Biochemist: Which surface of this Actinomycetes dehydratase does our 66-residue minibinder cover?

Target: MAIDHDAVPVPAGPVAGPVRVVRAAEPDGAGGDEFTSVVAATIDPSEPVFAGHYPDFPIFPGVCVVECVHRGAVVTVPDGARLELAALESVRFTAAVHPGDDIEMSMRWRRSGVFWICDGRVRGPRATVAQVRLRYRISPE

Starting binder: SETKRYSYRKDGVEIDIIELPDGRAEGRLHINKIKDGEDIDVTIEWSNFTLEEIVRRILDFLEMFN

Modelled complex:
């Protein structure tokens, strides 16, 4: 179980800039239950989070990286399903994101009953930054 | 030049940090508790950071879950 905000949509984090769709969800394999998608974001050096979050160490916070993956997931979910974030299952950080960095987030989707599982791999300019697993419940329209 | 280990366990929060001889560190934060009637069970890991960087990042996530 991760962060759960069942009755309220997850508010936008301190990330001001939009994520950009690089590739909408496409089938991956033959089974019809796996997909991939790709999104990108540029981390603006003027982001308010840098001024208020460790001024001596201008680091893009890990929670904001997870927020970027979440935003990318919502806009690239297979079949345009309406999603409700059920859990942040796990995160592994291996590098920091700094002001001005471009990040690319590659999503692998798999359907599991009433859930979509989204595995996001975040790459920065020099290295993999994070691996994030999010679980979404499919909402009625 | 030894591997150093740091551990913390309290109130459903587990922190483990290993500081390697070269000054790099690895960290794990596991939160397993019930808050507002919801089960929280999340694992967050860091590798290839310094001890100071891992400690600061752990504090960020702890603030989010309190």
């Amino acid at each position: 179980m991760a962060i759960d905000h069942d009755a309220v949509p997850v508010p936008a984090g301190p990330v001001a800039g939009p994520v950009r769709v690089v590739r909408a969800a496409e089938p991956d394999g033959a089974g019809g239950d796996e997909f991939t998608s790709v999104v990108a974001a540029t981390i603006d050096p003027s982001e308010p989070v840098f001024a208020g979050h460790y001024p001596d160490f201008p680091i893009f916070p890990g929670v904001c990286v997870v927020e970027c993956v979440h935003r990318g997931a919502v806009v690239t979910v297979p079949d345009g399903a309406r999603l409700e974030l059920a859990a942040l299952e796990s995160v592994r950080f291996t590098a920091a994101v700094h002001p001005g960095d471009d990040i690319e987030m590659s999503m692998r989707w798999r359907r599991s009953g009433v859930f979509w599982i989204c595995d996001g791999r975040v790459r920065g300019p020099r290295a993999t930054v994070a691996q994030v697993r999010l679980r979404y419940r499919i909402s009625p329209e | 030049s030894e591997t150093k280990r740091y551990s913390y366990r309290k109130d459903g929060v587990e922190i483990d940090i290993i500081e390697l001889p070269d000054g790099r560190a690895e960290g794990r934060l596991h939160i397993n508790k019930i808050k507002d009637g919801e089960d929280i069970d999340v694992t967050i890991e860091w590798s290839n950071f310094t001890l100071e960087e891992i400690v600061r990042r752990i504090l960020d996530f702890l603030e989010m879950f309190n």

Structural biologist: It covers an exposed strand and the neighboring loops and helix. The binder's fourth strand pairs with the target backbone at V91 and F93, while its helix lies against target Y54, F57, G62 and V63. Every structure and effect here is computed, and none is measured.

Biochemist: With that binder as the baseline, what does the swap V42→Y do?

Structural biologist: It is predicted to diminish binding. V42, on the pairing strand, rests against target L88, whereas the tyrosine variant has no reliable placement. The ring may be too bulky there.

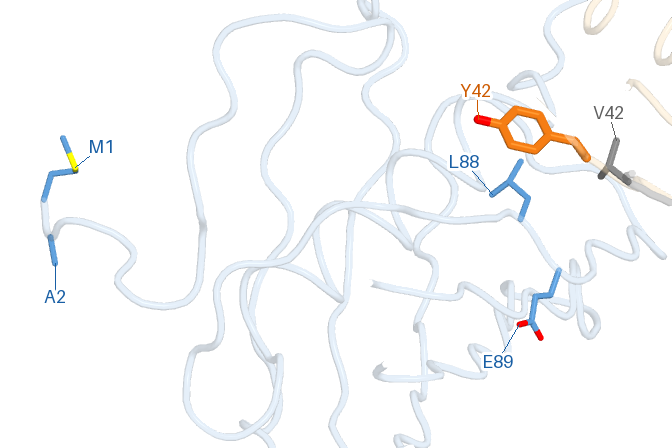
V42→Y near target L88 and E89, with the old side chain gray, the new one orange and target residues blue. Here and below, any dashes link polar atoms that lie close in one sampled model; only those that persist from model to model count as bonds in the text.

Biochemist: And F61→V, in the binder's helix?

Structural biologist: That is computed to be unfavorable. F61 fits against target G62, V63 and F93. With valine the complex is uncertain, perhaps because so short a side chain leaves that hydrophobic patch unfilled.

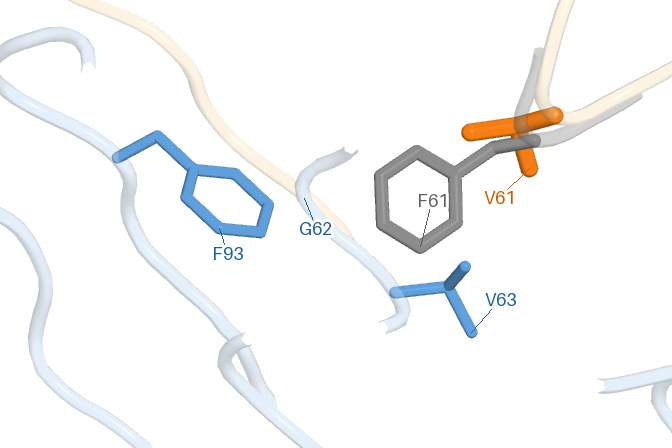
F61→V beside target G62, V63 and F93.

Biochemist: What about D60→F, next door?

Structural biologist: The swap is predicted to be damaging. D60 hydrogen-bonds to target Y54, which a phenylalanine side chain cannot do. That loss is a plausible cause, though the variant's geometry is unresolved.

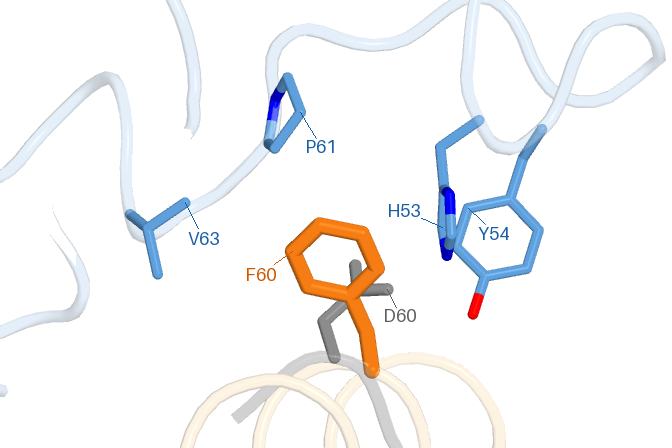
D60→F among target H53, Y54, P61 and V63.

Biochemist: How does F49→N fare?

Structural biologist: It is predicted to diminish binding. From the fourth strand, F49 lies across target F93, T94, A95 and A96. Small, polar asparagine probably cannot cover that stretch, and no trustworthy arrangement emerges.

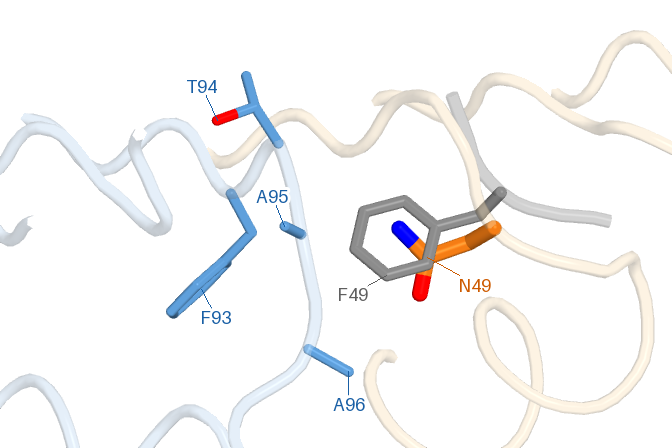
F49→N alongside target F93 through A96.

Biochemist: What happens with F61→R?

Structural biologist: This variant is computed to be strongly unfavorable. The ring's contacts with target G62, V63 and F93 give way to an uncertain complex. Burying a charge likely costs more than shrinking to valine.

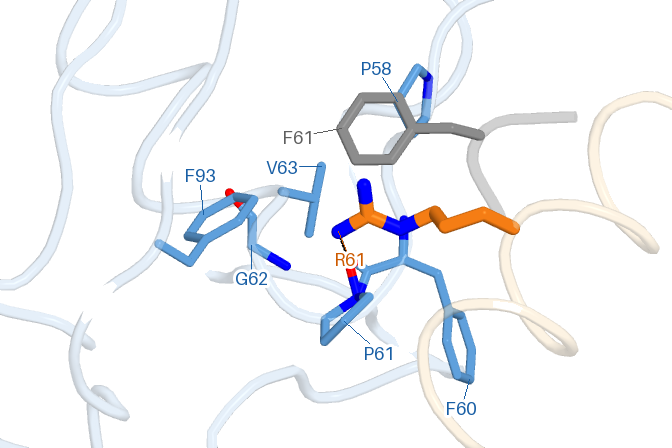
F61→R near target G62, V63 and F93.

Biochemist: And I44→A, on the pairing strand?

Structural biologist: It is predicted to boost binding and becomes the baseline. I44 leans on target F93, while alanine only grazes target V91, which binder F61 now also reaches. The extra room may let the helix settle differently in this version of the binder.

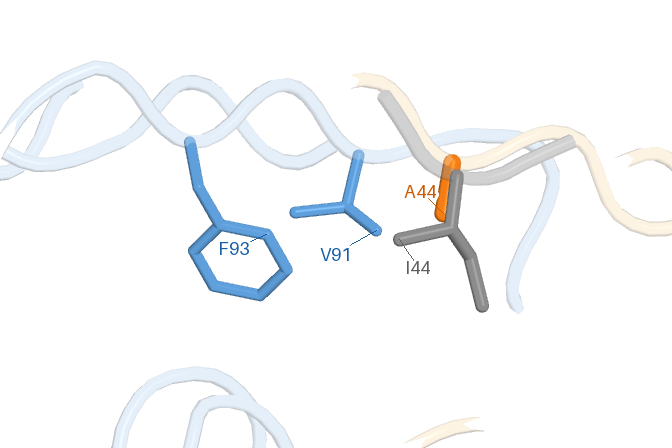
I44→A with target V91 and F93.

Biochemist: What does E53→Q do in the helix?

Structural biologist: It is computed to be unfavorable. Neither side chain keeps a lasting contact with the target, so the contacts offer no explanation.

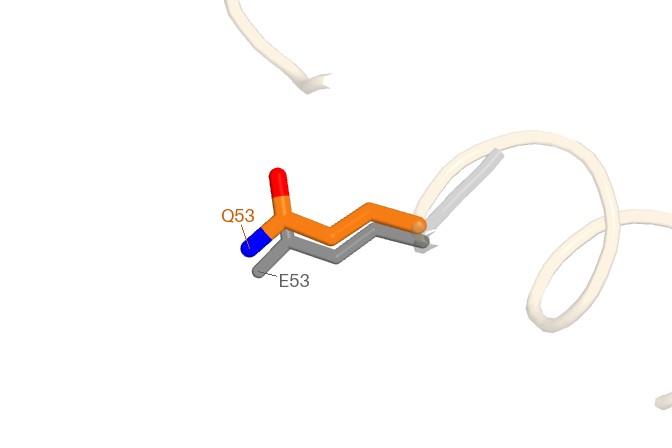
E53→Q, with no target residue near enough to draw.

Biochemist: How about S47→E, on the fourth strand?

Structural biologist: That is predicted to be tolerated, without a clear gain, so serine stays. Glutamate preserves the backbone hydrogen bond to target F93, adding a salt bridge to target R92 and contact with T94. Exposed salt bridges often barely repay the cost of shedding water, which may apply here.

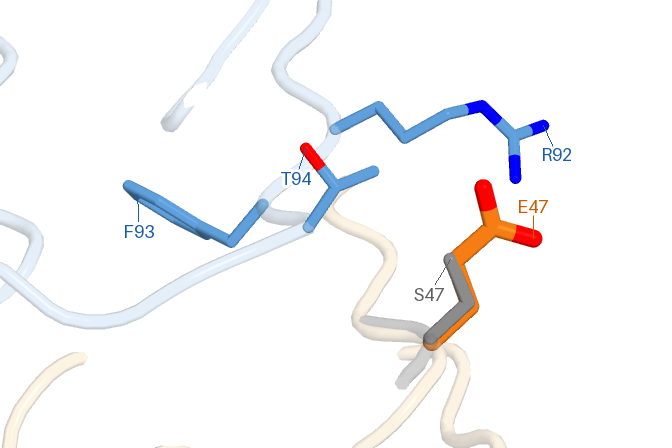
S47→E beside target R92, F93 and T94.

Biochemist: And F49→L?

Structural biologist: It is predicted to be severely damaging. The ring spans target F93 through A96, but the leucine variant cannot be placed with confidence. Together with asparagine, this suggests a need for a broad, flat side chain, beyond hydrophobicity alone.

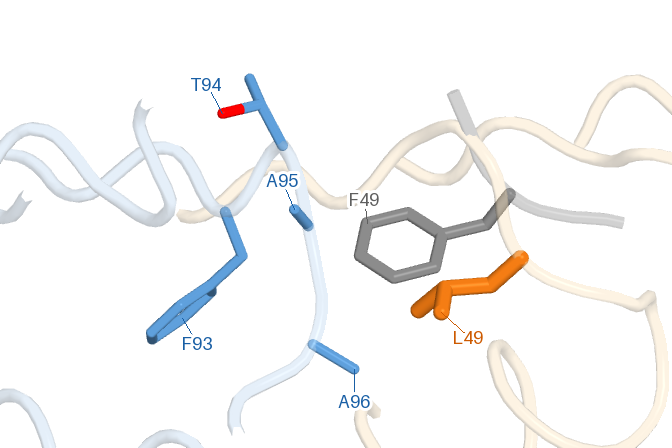
F49→L next to target F93 through A96.

Biochemist: What comes of R57→Q, in the binder's helix?

Structural biologist: It is predicted to boost binding greatly, giving a new baseline. Arginine only brushes target I59, F60 and A96. Glutamine sits against target Y54 and hydrogen-bonds to the backbone of G62. Binder E52 and E53 also gain contact with target F57, and E53 with target I59. The shorter, neutral amide seems to let the helix nestle against these loops.

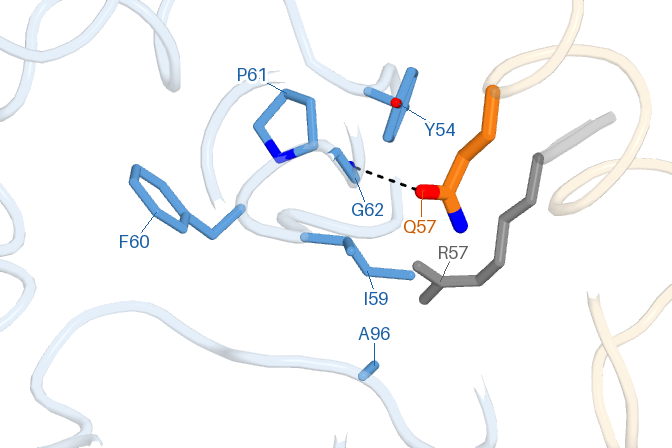
R57→Q amid target Y54, I59, F60, G62 and A96.

Biochemist: How does E53→Q behave on this baseline?

Structural biologist: Here it is computed to be neutral, and glutamate remains. Both residues touch target F57 and I59, suggesting that this packing does not depend on charge.

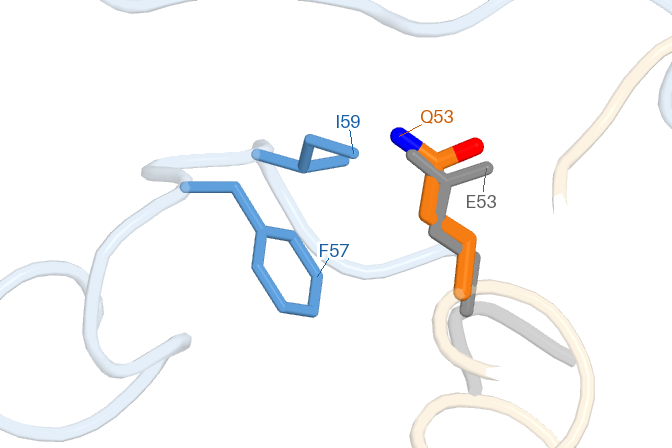
E53→Q beside target F57 and I59.

Biochemist: And S47→E in this setting?

Structural biologist: Predicted binding is again about unchanged, and the swap is left out. The backbone bond to target F93 persists, while glutamate lies along target R92 and forms a salt bridge that apparently adds little.

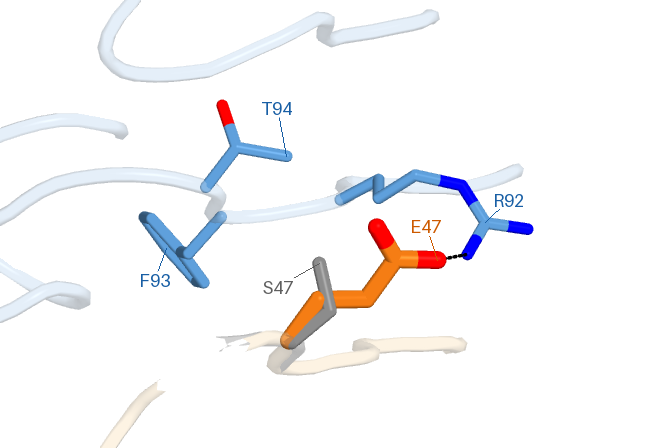
S47→E near target R92, F93 and T94.

Biochemist: What about A44→I, restoring the starting residue?

Structural biologist: It is predicted to be advantageous and joins the baseline. Alanine skims target V91, whereas isoleucine presses on both V91 and F93. Binder T43 gains a backbone hydrogen bond to target E89, binder F61 trades target V91 for V66, and binder D60 loses a hydrogen bond to target H53. The preference has reversed with Q57 present, perhaps because a reseated helix accommodates the larger side chain.

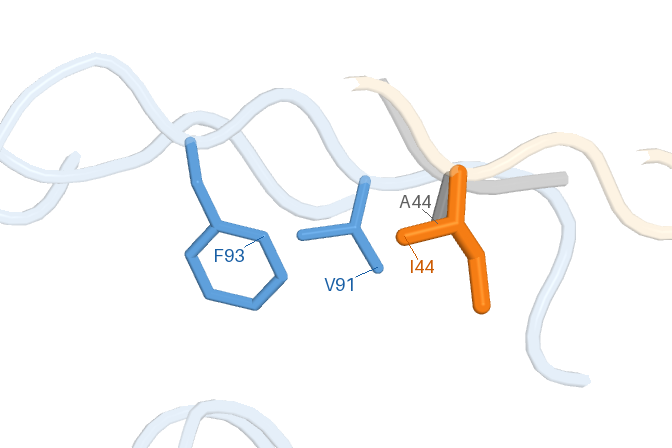
A44→I with target V91 and F93.

Biochemist: What does reversing a charge with E53→K do?

Structural biologist: It is predicted to be tolerated, with no real change, so the baseline holds. Lysine keeps the contact with target F57 but loses I59, another hint that charge matters little here.

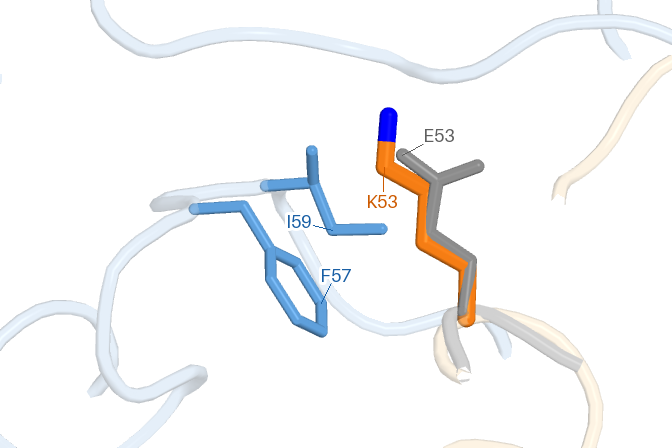
E53→K near target F57 and I59.

Biochemist: And M64→E, toward the end of the helix?

Structural biologist: The computed effect is neutral, and methionine stays. Either residue touches target V63, although binder F65 loses its contact with target L88. This edge of the interface appears forgiving.

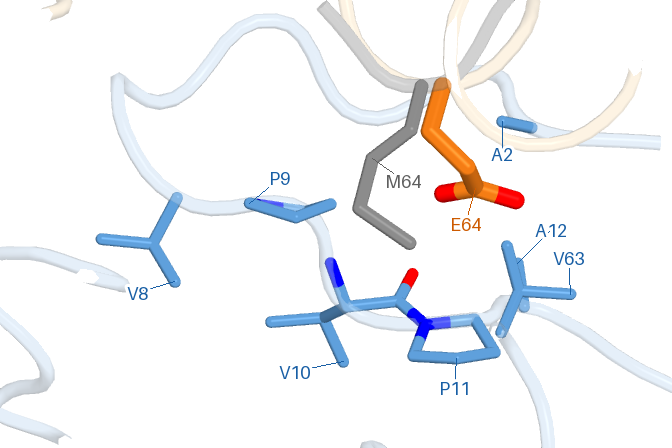
M64→E with target V63 and V8 through A12.

Biochemist: How about E14→S, on the second strand?

Structural biologist: It is predicted to leave binding much the same and is not adopted. Neither residue steadily engages the target.

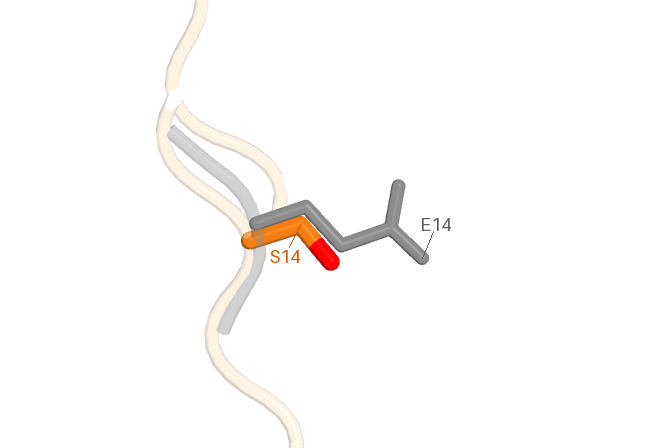
E14→S, with no target residue within drawing range.

Biochemist: And F65→L, in the helix?

Structural biologist: That is predicted to be tolerated, without improvement, so phenylalanine remains. F65 touches target L88 while leucine finds no stable partner, implying that the contact is dispensable.

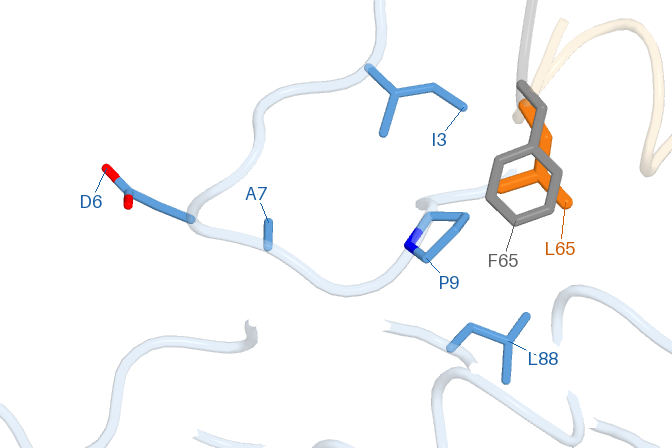
F65→L near target I3, P9 and L88.

Biochemist: Which design comes out best overall?

Structural biologist: The baseline reached with A44→I, which is predicted to bind far better than the start. The two swaps at position 44 cancel, leaving R57→Q as the only difference.

Its sequence: SETKRYSYRKDGVEIDIIELPDGRAEGRLHINKIKDGEDIDVTIEWSNFTLEEIVRQILDFLEMFN

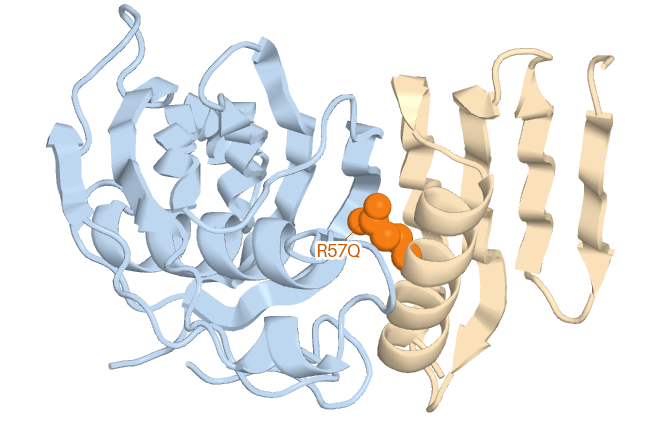
The whole final complex, with the target pale blue, the binder pale orange and the R57→Q side chain as orange spheres.

Biochemist: So what does this target want from a binder?

Structural biologist: The predictions favor a strand whose backbone, at binder positions 43, 45 and 47, pairs with target E89, V91 and F93. Around it they favor a compact valine at 42 and phenylalanines at 49 and 61, both contacting target F93. In the helix, they prefer glutamine at 57, bonding to the backbone of target G62, and aspartate at 60, bonding to target Y54. With Q57 in place, isoleucine suits position 44 better than alanine.

They argue against aromatic replacements at binder 42 or 60, smaller side chains at 49 or 61, and arginine at 57 or 61. Positions 14, 47, 53, 64 and 65 look permissive in designs carrying Q57, and an extra salt bridge to target R92 brings no expected gain.